How do you grip a site made of β-strands and loops, where greasy leucines and a valine sit among lysines and glutamates? A binder has to cover the hydrophobic side chains without stranding charges or backbone polar groups away from water. The target here is an RNA-binding protein from Thermoprotei, possibly just one domain of it, and the binder is a nanobody. Nothing below is measured: every structure and outcome is a prediction.

Target: MCESKAILIKNNTEETLLNDVILLEKEGPKYVLYNIEGKKLVLSEEYTLVKIDFLKHTIFFAGHVK

Starting nanobody: QVQLQESGGGLVQAGGSLRLSCAASRSSIDKYTLNWYRQPPGMQRELVATILSSGSTNYADSVKGRFTISRDRARNTVYLQMNSLKPEDTGVYYCNAPPLAYWEGEKPEYWGQGTQVTVSS

This is the structural model for those sequences.
């Protein structure tokens, strides 16, 4: 199965945002994630995409902390 | 879970100014988008101003050039500076911070008591 995992990077930890991710879209300023069941998780404008690791099937986000 | 409290409303003559405060507790405002809404008498709530954690701001057309949203991190507070007030600005003003992530179909409906602004002619 080629589903992905979305991770939020924090200072010294990682937090899983969503398992079984099949689609990442951008709707205006917001990223949205769909899981294998078709449910849509909306991320606020505060999230930024950091990297996608295709080997690990992992999508990495950072939450804004200023 | 951030907790927000509005204050600073009052009675003011048209053309006057007021500064509203949205004081946060239980969490820092640094990572949240913060909004000001207002509810005029007999009408639905409407978005007035937004400030992102980055400092970027957006305003409703009806208040552009007159209202300014700002953030004071040291006081964990967001302000709405309202200048050149008009009677149509009368209403209850609310601040809110939407959740950082949510499932579509769930609405973030967390509203305090608000602060009353009354602009007399």

Numbering is sequential along each chain, with no antibody scheme. Each round alters the current lead, initially the starting nanobody.

## Round 1: Ala101Asp + Glu104Asn

The predicted verdict on Ala101Asp + Glu104Asn is a greatly impaired binder, with no reliable pose. In the lead's CDR3, Ala101 grazes the target's Leu41, Val42, Leu43 and Tyr47, while Glu104 makes a backbone hydrogen bond and a salt bridge with target Lys40. Aspartate would put charge against a greasy patch, and asparagine cannot keep the salt bridge. Either could be responsible.

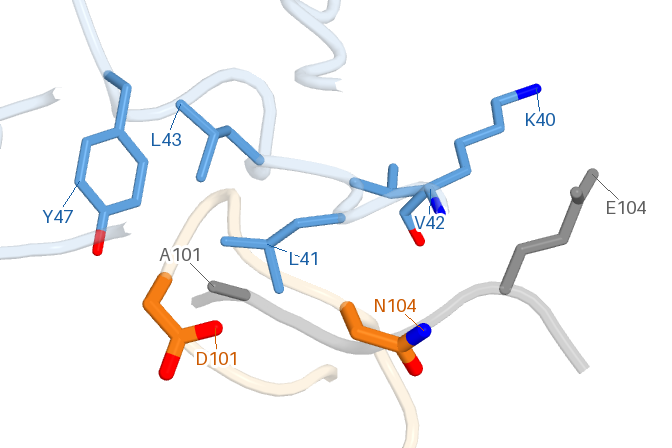
Ala101Asp + Glu104Asn laid onto the earlier pose near target Lys40 to Leu43 and Tyr47, with old side chains gray, new ones orange and target residues blue. The close-ups each come from a single predicted structure, whose polar contacts are dashed; the text follows the consensus of the predictions, so the two can differ.

## Round 2: Ser54Thr

Modelling suggests that Ser54Thr leaves recognition about the same. Ser54 in CDR2 only brushes target His64, and threonine makes no lasting contact, so its extra methyl seems to have nothing to work on. Serine stays.

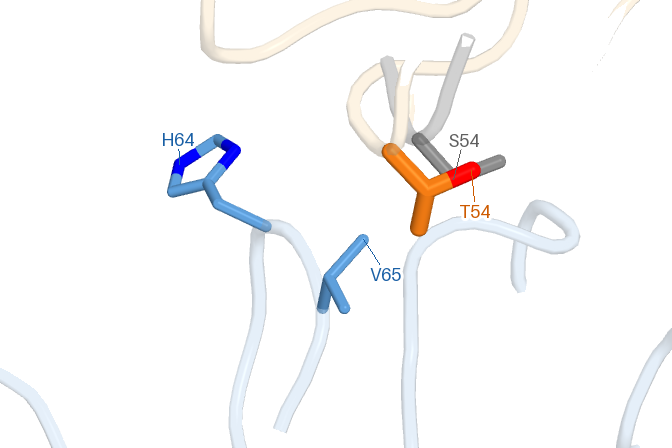
Ser54Thr beside target His64 and Val65.

## Round 3: Trp103Phe

Trp103Phe is predicted to reduce affinity. The CDR3 tryptophan lies against target Leu18, Lys39, Lys40 and Leu41. Phenylalanine keeps three of these but loses Lys40, and the binder's Leu100 slips off target Tyr47. The smaller ring probably covers too little of this surface of leucines and lysine stems.

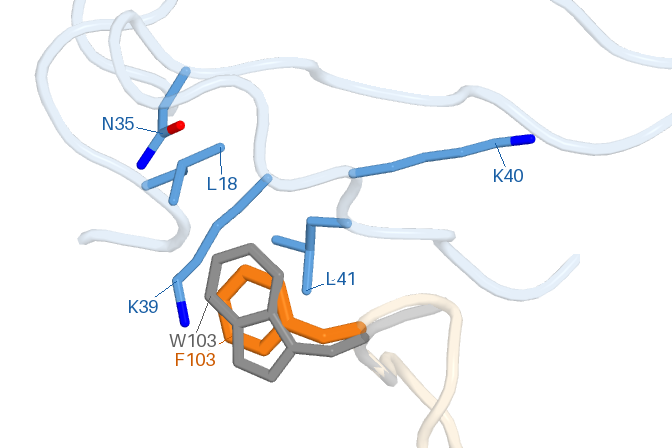
Trp103Phe among target Leu18, Asn35, Lys39, Lys40 and Leu41.

## Round 4: Asp30Gln + Ser53Lys

Carrying Asp30Gln + Ser53Lys, the binder is expected to attach far less firmly, and no convincing pose emerges. Asp30 in CDR1 skims target His64 and Lys66. Ser53 in CDR2 rests on His64 and hydrogen-bonds to target Glu46 through both backbone and side chain. Lysine might seem a natural partner for glutamate, but it is probably too long to reproduce that geometry. The lost Asp30 charge could also matter.

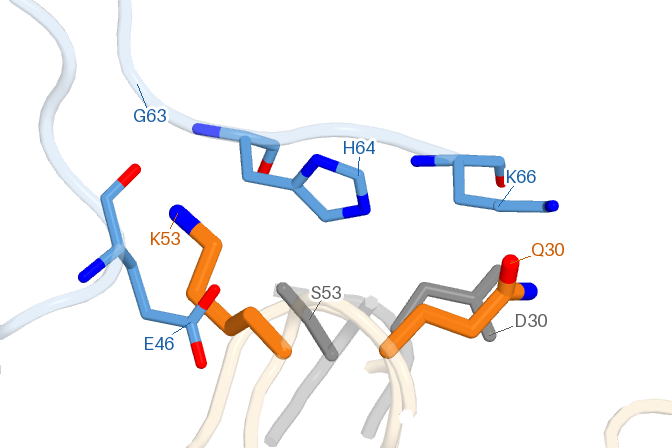
Asp30Gln + Ser53Lys laid onto the earlier pose near target Glu46, Gly63, His64 and Lys66.

## Round 5: Ala101Thr

Ala101Thr comes out as likely tighter in the model. Where alanine only grazes the target, threonine packs against its Leu43 and Tyr47, plausibly filling spare room without adding charge. Nearby, binder Leu100 loses one hydrogen bond to target Ser44, and Ser54 takes over the His64 contact from Ser53. This becomes the current lead.

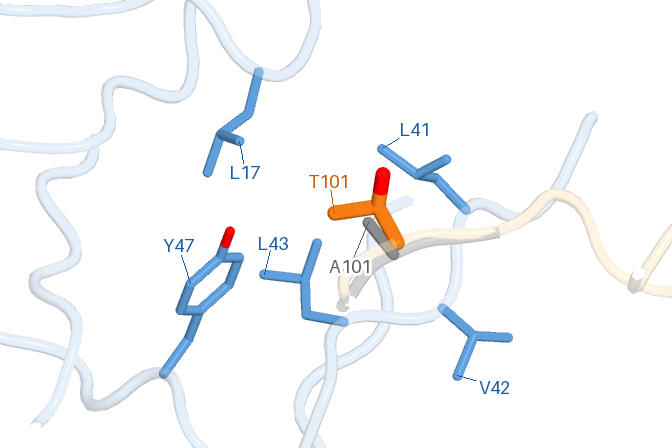
Ala101Thr beside target Leu17, Leu41, Val42, Leu43 and Tyr47.

## Round 6: Trp103Phe

On the new lead, the computed verdict on Trp103Phe is a severely impaired binder. Tryptophan still spans target Leu18 and Lys39 to Leu41, whereas the phenylalanine variant has no dependable pose. Both backgrounds thus appear to need the larger ring.

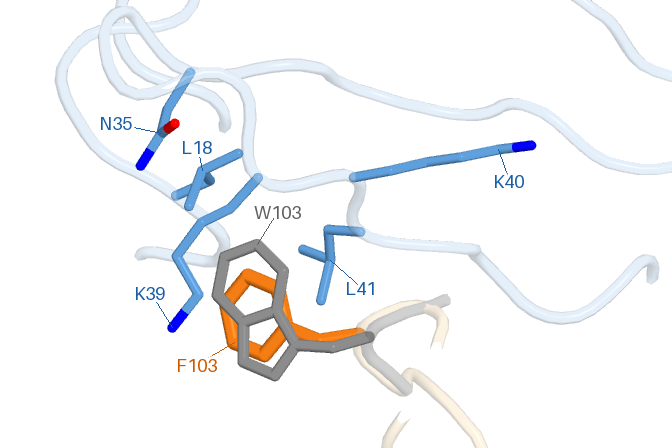
Trp103Phe with target Leu18, Asn35, Lys39, Lys40 and Leu41.

## Round 7: Leu52Ala

The model suggests that Leu52Ala hinders recognition. Leu52 in CDR2 leans on target Glu45, while alanine scarcely reaches Glu46. Binder Ser53 regains His64 but loses its backbone hydrogen bond to Glu46. The leucine's bulk may help seat the loop for that bond, so it stays.

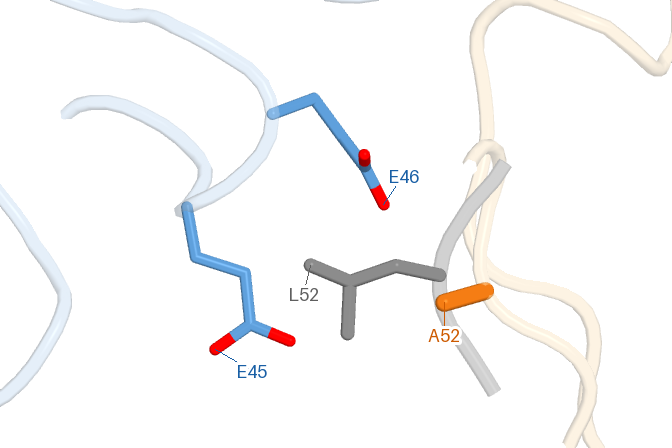
Leu52Ala near target Glu45 and Glu46.

## Round 8: Asp30His + Tyr102Gly

Asp30His + Tyr102Gly is predicted to lower affinity. Binder Asp30 has only a glancing contact with target Val65, and histidine has no persistent one. In CDR3, Gly102 keeps tyrosine's backbone hydrogen bond to target Val42 but loses the packing against it.

Binder Leu100 also loses its backbone pairing with target Ser44, and Thr101 leaves Tyr47. New contacts, including one from Thr101 to the Ser44 backbone, do not compensate. A more flexible CDR3 is a plausible cause, though neither replacement is tested alone.

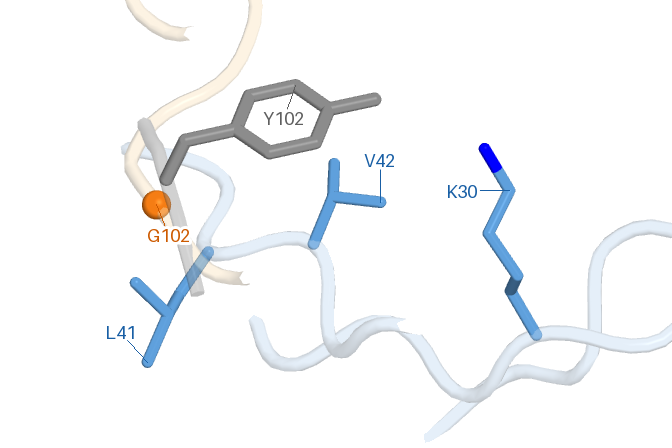
Tyr102Gly near target Lys30, Leu41 and Val42.

## Round 9: Leu100Pro + Trp103Leu

With Leu100Pro + Trp103Leu, the binder should hold much less firmly, according to a model that finds no credible pose. Leu100 in CDR3 pairs its backbone with target Ser44 and packs on Ser44 and Glu46. Proline lacks a backbone NH and fits strand pairing poorly, while leucine offers much less surface than Trp103. Either change could be enough.

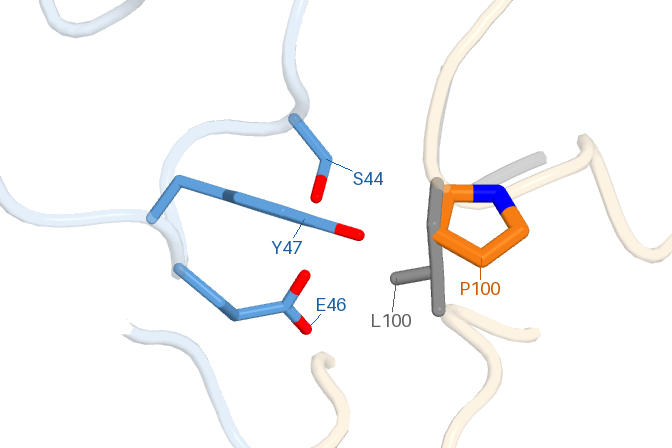
Leu100Pro near target Ser44, Glu46 and Tyr47.

## Round 10: Leu100Val

Leu100Val is computed to be much looser, again without a trustworthy pose. Valine can still form backbone hydrogen bonds, but it is shorter and branches next to the main chain. Leucine's reach and shape therefore seem to matter against target Ser44 and Glu46.

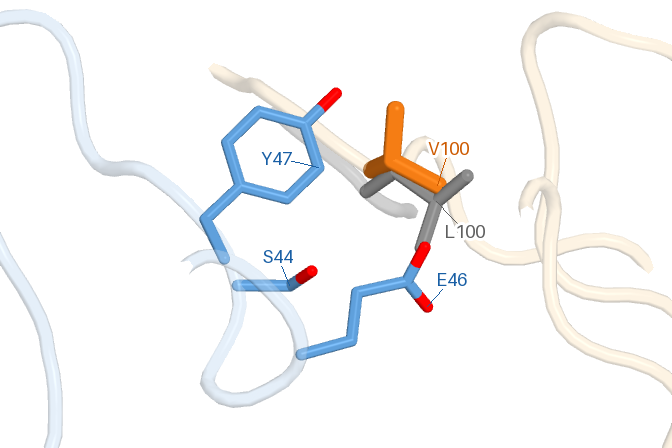
Leu100Val near target Ser44, Glu46 and Tyr47.

## Round 11: Lys31Ile + Tyr102Asn

For Lys31Ile + Tyr102Asn, the prediction is a heavily impaired binder with no settled pose. In the lead, Lys31 of CDR1 rests on target Val65 and Tyr102 covers target Val42. Small, polar asparagine would be a poor cover for valine, although the lysine replacement may share the blame.

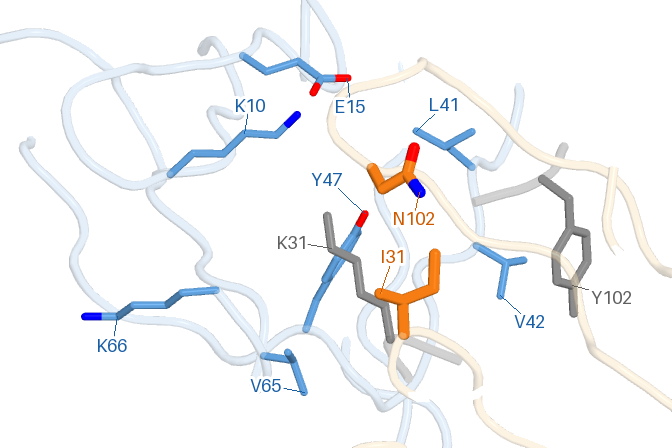
Lys31Ile + Tyr102Asn laid onto the earlier pose near target Lys10, Glu15, Leu41, Val42, Tyr47, Val65 and Lys66.

## Round 12: Tyr102Ile

Modelling indicates that Tyr102Ile strongly hinders recognition, leaving no reliable pose. Hydrophobicity alone apparently cannot replace tyrosine on target Val42. A flat ring may suit the spot better than a branched chain, although the glycine variant's milder loss shows that a pose is possible without one.

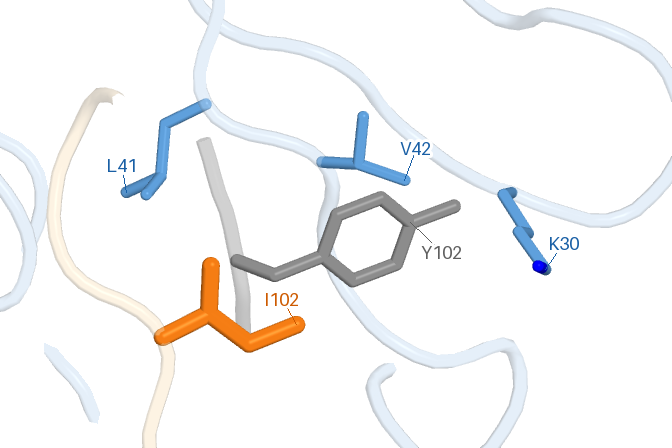
Tyr102Ile laid onto the earlier pose near target Lys30, Leu41 and Val42.

## Round 13: Ser54Thr

Ser54Thr is now predicted to enhance affinity. Both serine and threonine pack on target His64, so the contacts do not explain the gain. Unlike in round 2, the lead already has position 54 against the histidine, which may give the methyl something to touch. The current lead now carries Thr54 and Thr101.

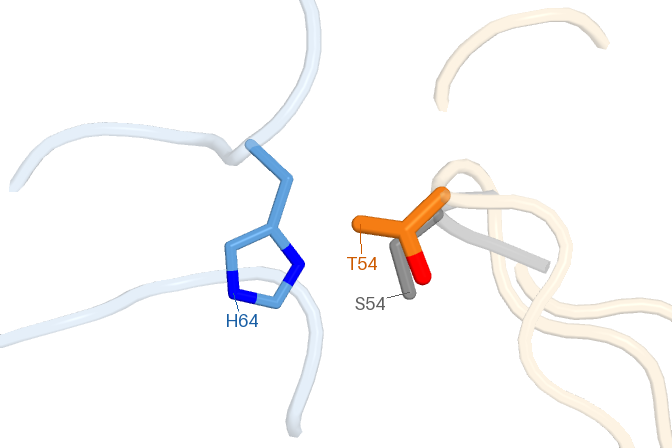
Ser54Thr against target His64.

## Round 14: Ser56Arg + Pro98Glu

Carrying Ser56Arg + Pro98Glu, the binder is expected to attach far more firmly. Ser56 in CDR2 has no regular partner, whereas arginine reaches target Lys66. Both are positive, so this is packing rather than a salt bridge. Position 98 in CDR3 makes no stable target contact before or after.

Binder Leu52 shifts from target Glu45 to Glu46, Lys31 leaves Val65, and Thr33 loses its backbone hydrogen bond to Glu46. These changes hardly explain so large a gain, and the credit cannot be split. Both replacements join the current lead.

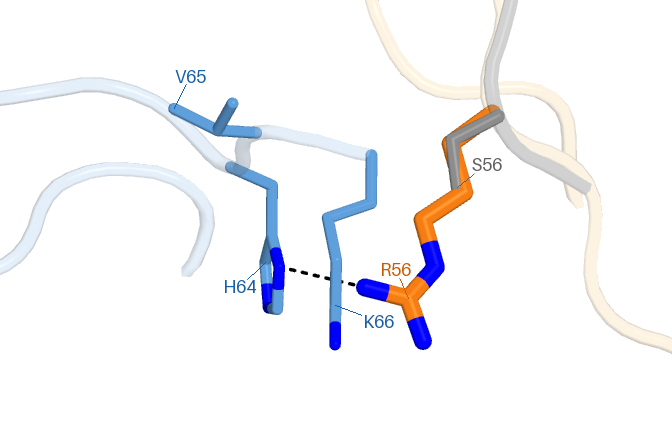
Ser56Arg near target His64, Val65 and Lys66, with the old binder laid onto the new pose.

## Round 15: Thr101Val

Thr101Val is likely much looser, by the model's estimate. Valine keeps threonine's packing on target Leu41 and Leu43 and adds Tyr47, and binder Tyr102 gains a hydrogen bond to target Lys30. However, like charges draw together: binder Glu104 with target Glu27, and binder Lys107 with target Lys30. Swapping the hydroxyl for a methyl may shift the loop unfavorably, so threonine stays.

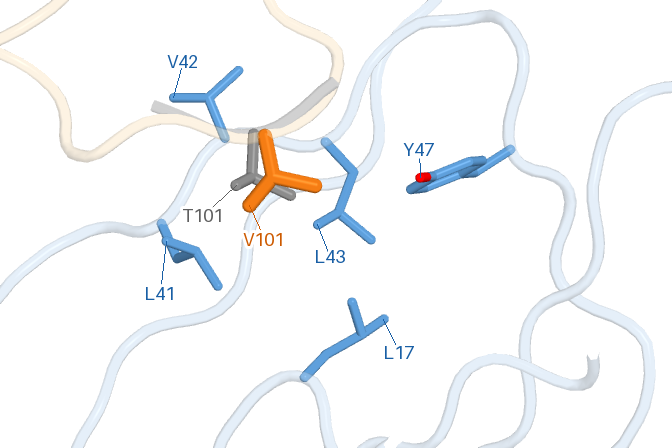
Thr101Val beside target Leu17, Leu41, Val42, Leu43 and Tyr47.

## Round 16: Arg56Gln

The predicted verdict on Arg56Gln is a roughly equivalent binder. Glutamine gives up the packing on target Lys66 and just brushes Val65. Arginine's charge and its Lys66 contact thus look dispensable, though this does not prove that Glu98 drives the gain in round 14. The lead keeps arginine.

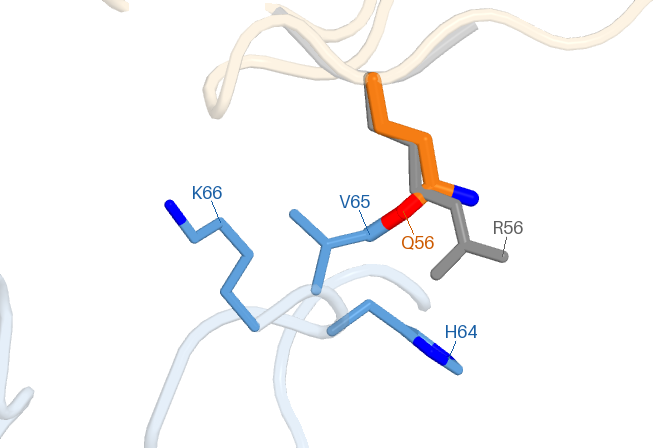
Arg56Gln near target His64, Val65 and Lys66.

## Round 17: Tyr32Arg

The model suggests that Tyr32Arg greatly hinders recognition. Either residue at this CDR1 position makes only marginal contact with target Glu46, but in the variant, binder Lys31 comes close to target Lys10. That repulsion, or lost support for the loop from the ring, could contribute. Direct contacts explain little here.

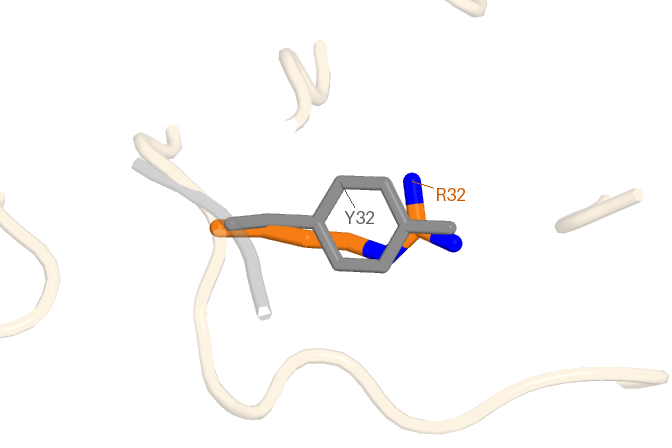
Tyr32Arg, with no target residue close enough to be drawn.

## What the target asks of a binder

The best design is the lead from round 14, carrying Ser54Thr + Ser56Arg + Pro98Glu + Ala101Thr. It is predicted to bind far better than the start, with a confidently modelled interface.

Final nanobody: QVQLQESGGGLVQAGGSLRLSCAASRSSIDKYTLNWYRQPPGMQRELVATILSTGRTNYADSVKGRFTISRDRARNTVYLQMNSLKPEDTGVYYCNAEPLTYWEGEKPEYWGQGTQVTVSS

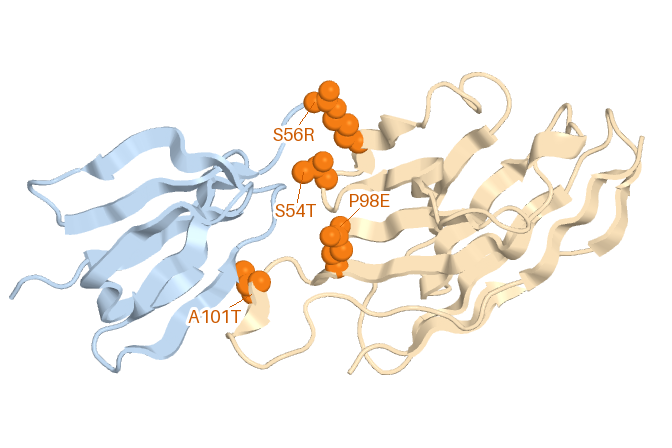
The final complex, with the target pale blue, the binder pale orange and side chains that differ from the start as orange spheres.

The predictions favor a CDR3 that runs along the target's strand, with Leu100, Tyr102 and Glu104 pairing backbone to backbone with target Ser44, Val42 and Lys40. They favor leucine at 100, small and polar threonine at 101 against target Leu41 and Leu43, tyrosine over Val42, and the full tryptophan ring at 103. Glu104 supplies a salt bridge to Lys40, though it is never tested alone.

A second anchor is target Glu46, hydrogen-bonded by the binder's short hydroxyl residues Thr33 and Ser53 and covered by Leu52. Threonine at 54 helps in the later background, position 56 accepts arginine or glutamine, and Glu98 belongs to the favored pair without a clear role.

The predictions argue against shrinking binder Leu52, Leu100 or Trp103, replacing Tyr32 or Tyr102 with the residues tried, or making position 101 purely greasy. Be wary, too, of changes that bring like charges together, even when they add packing.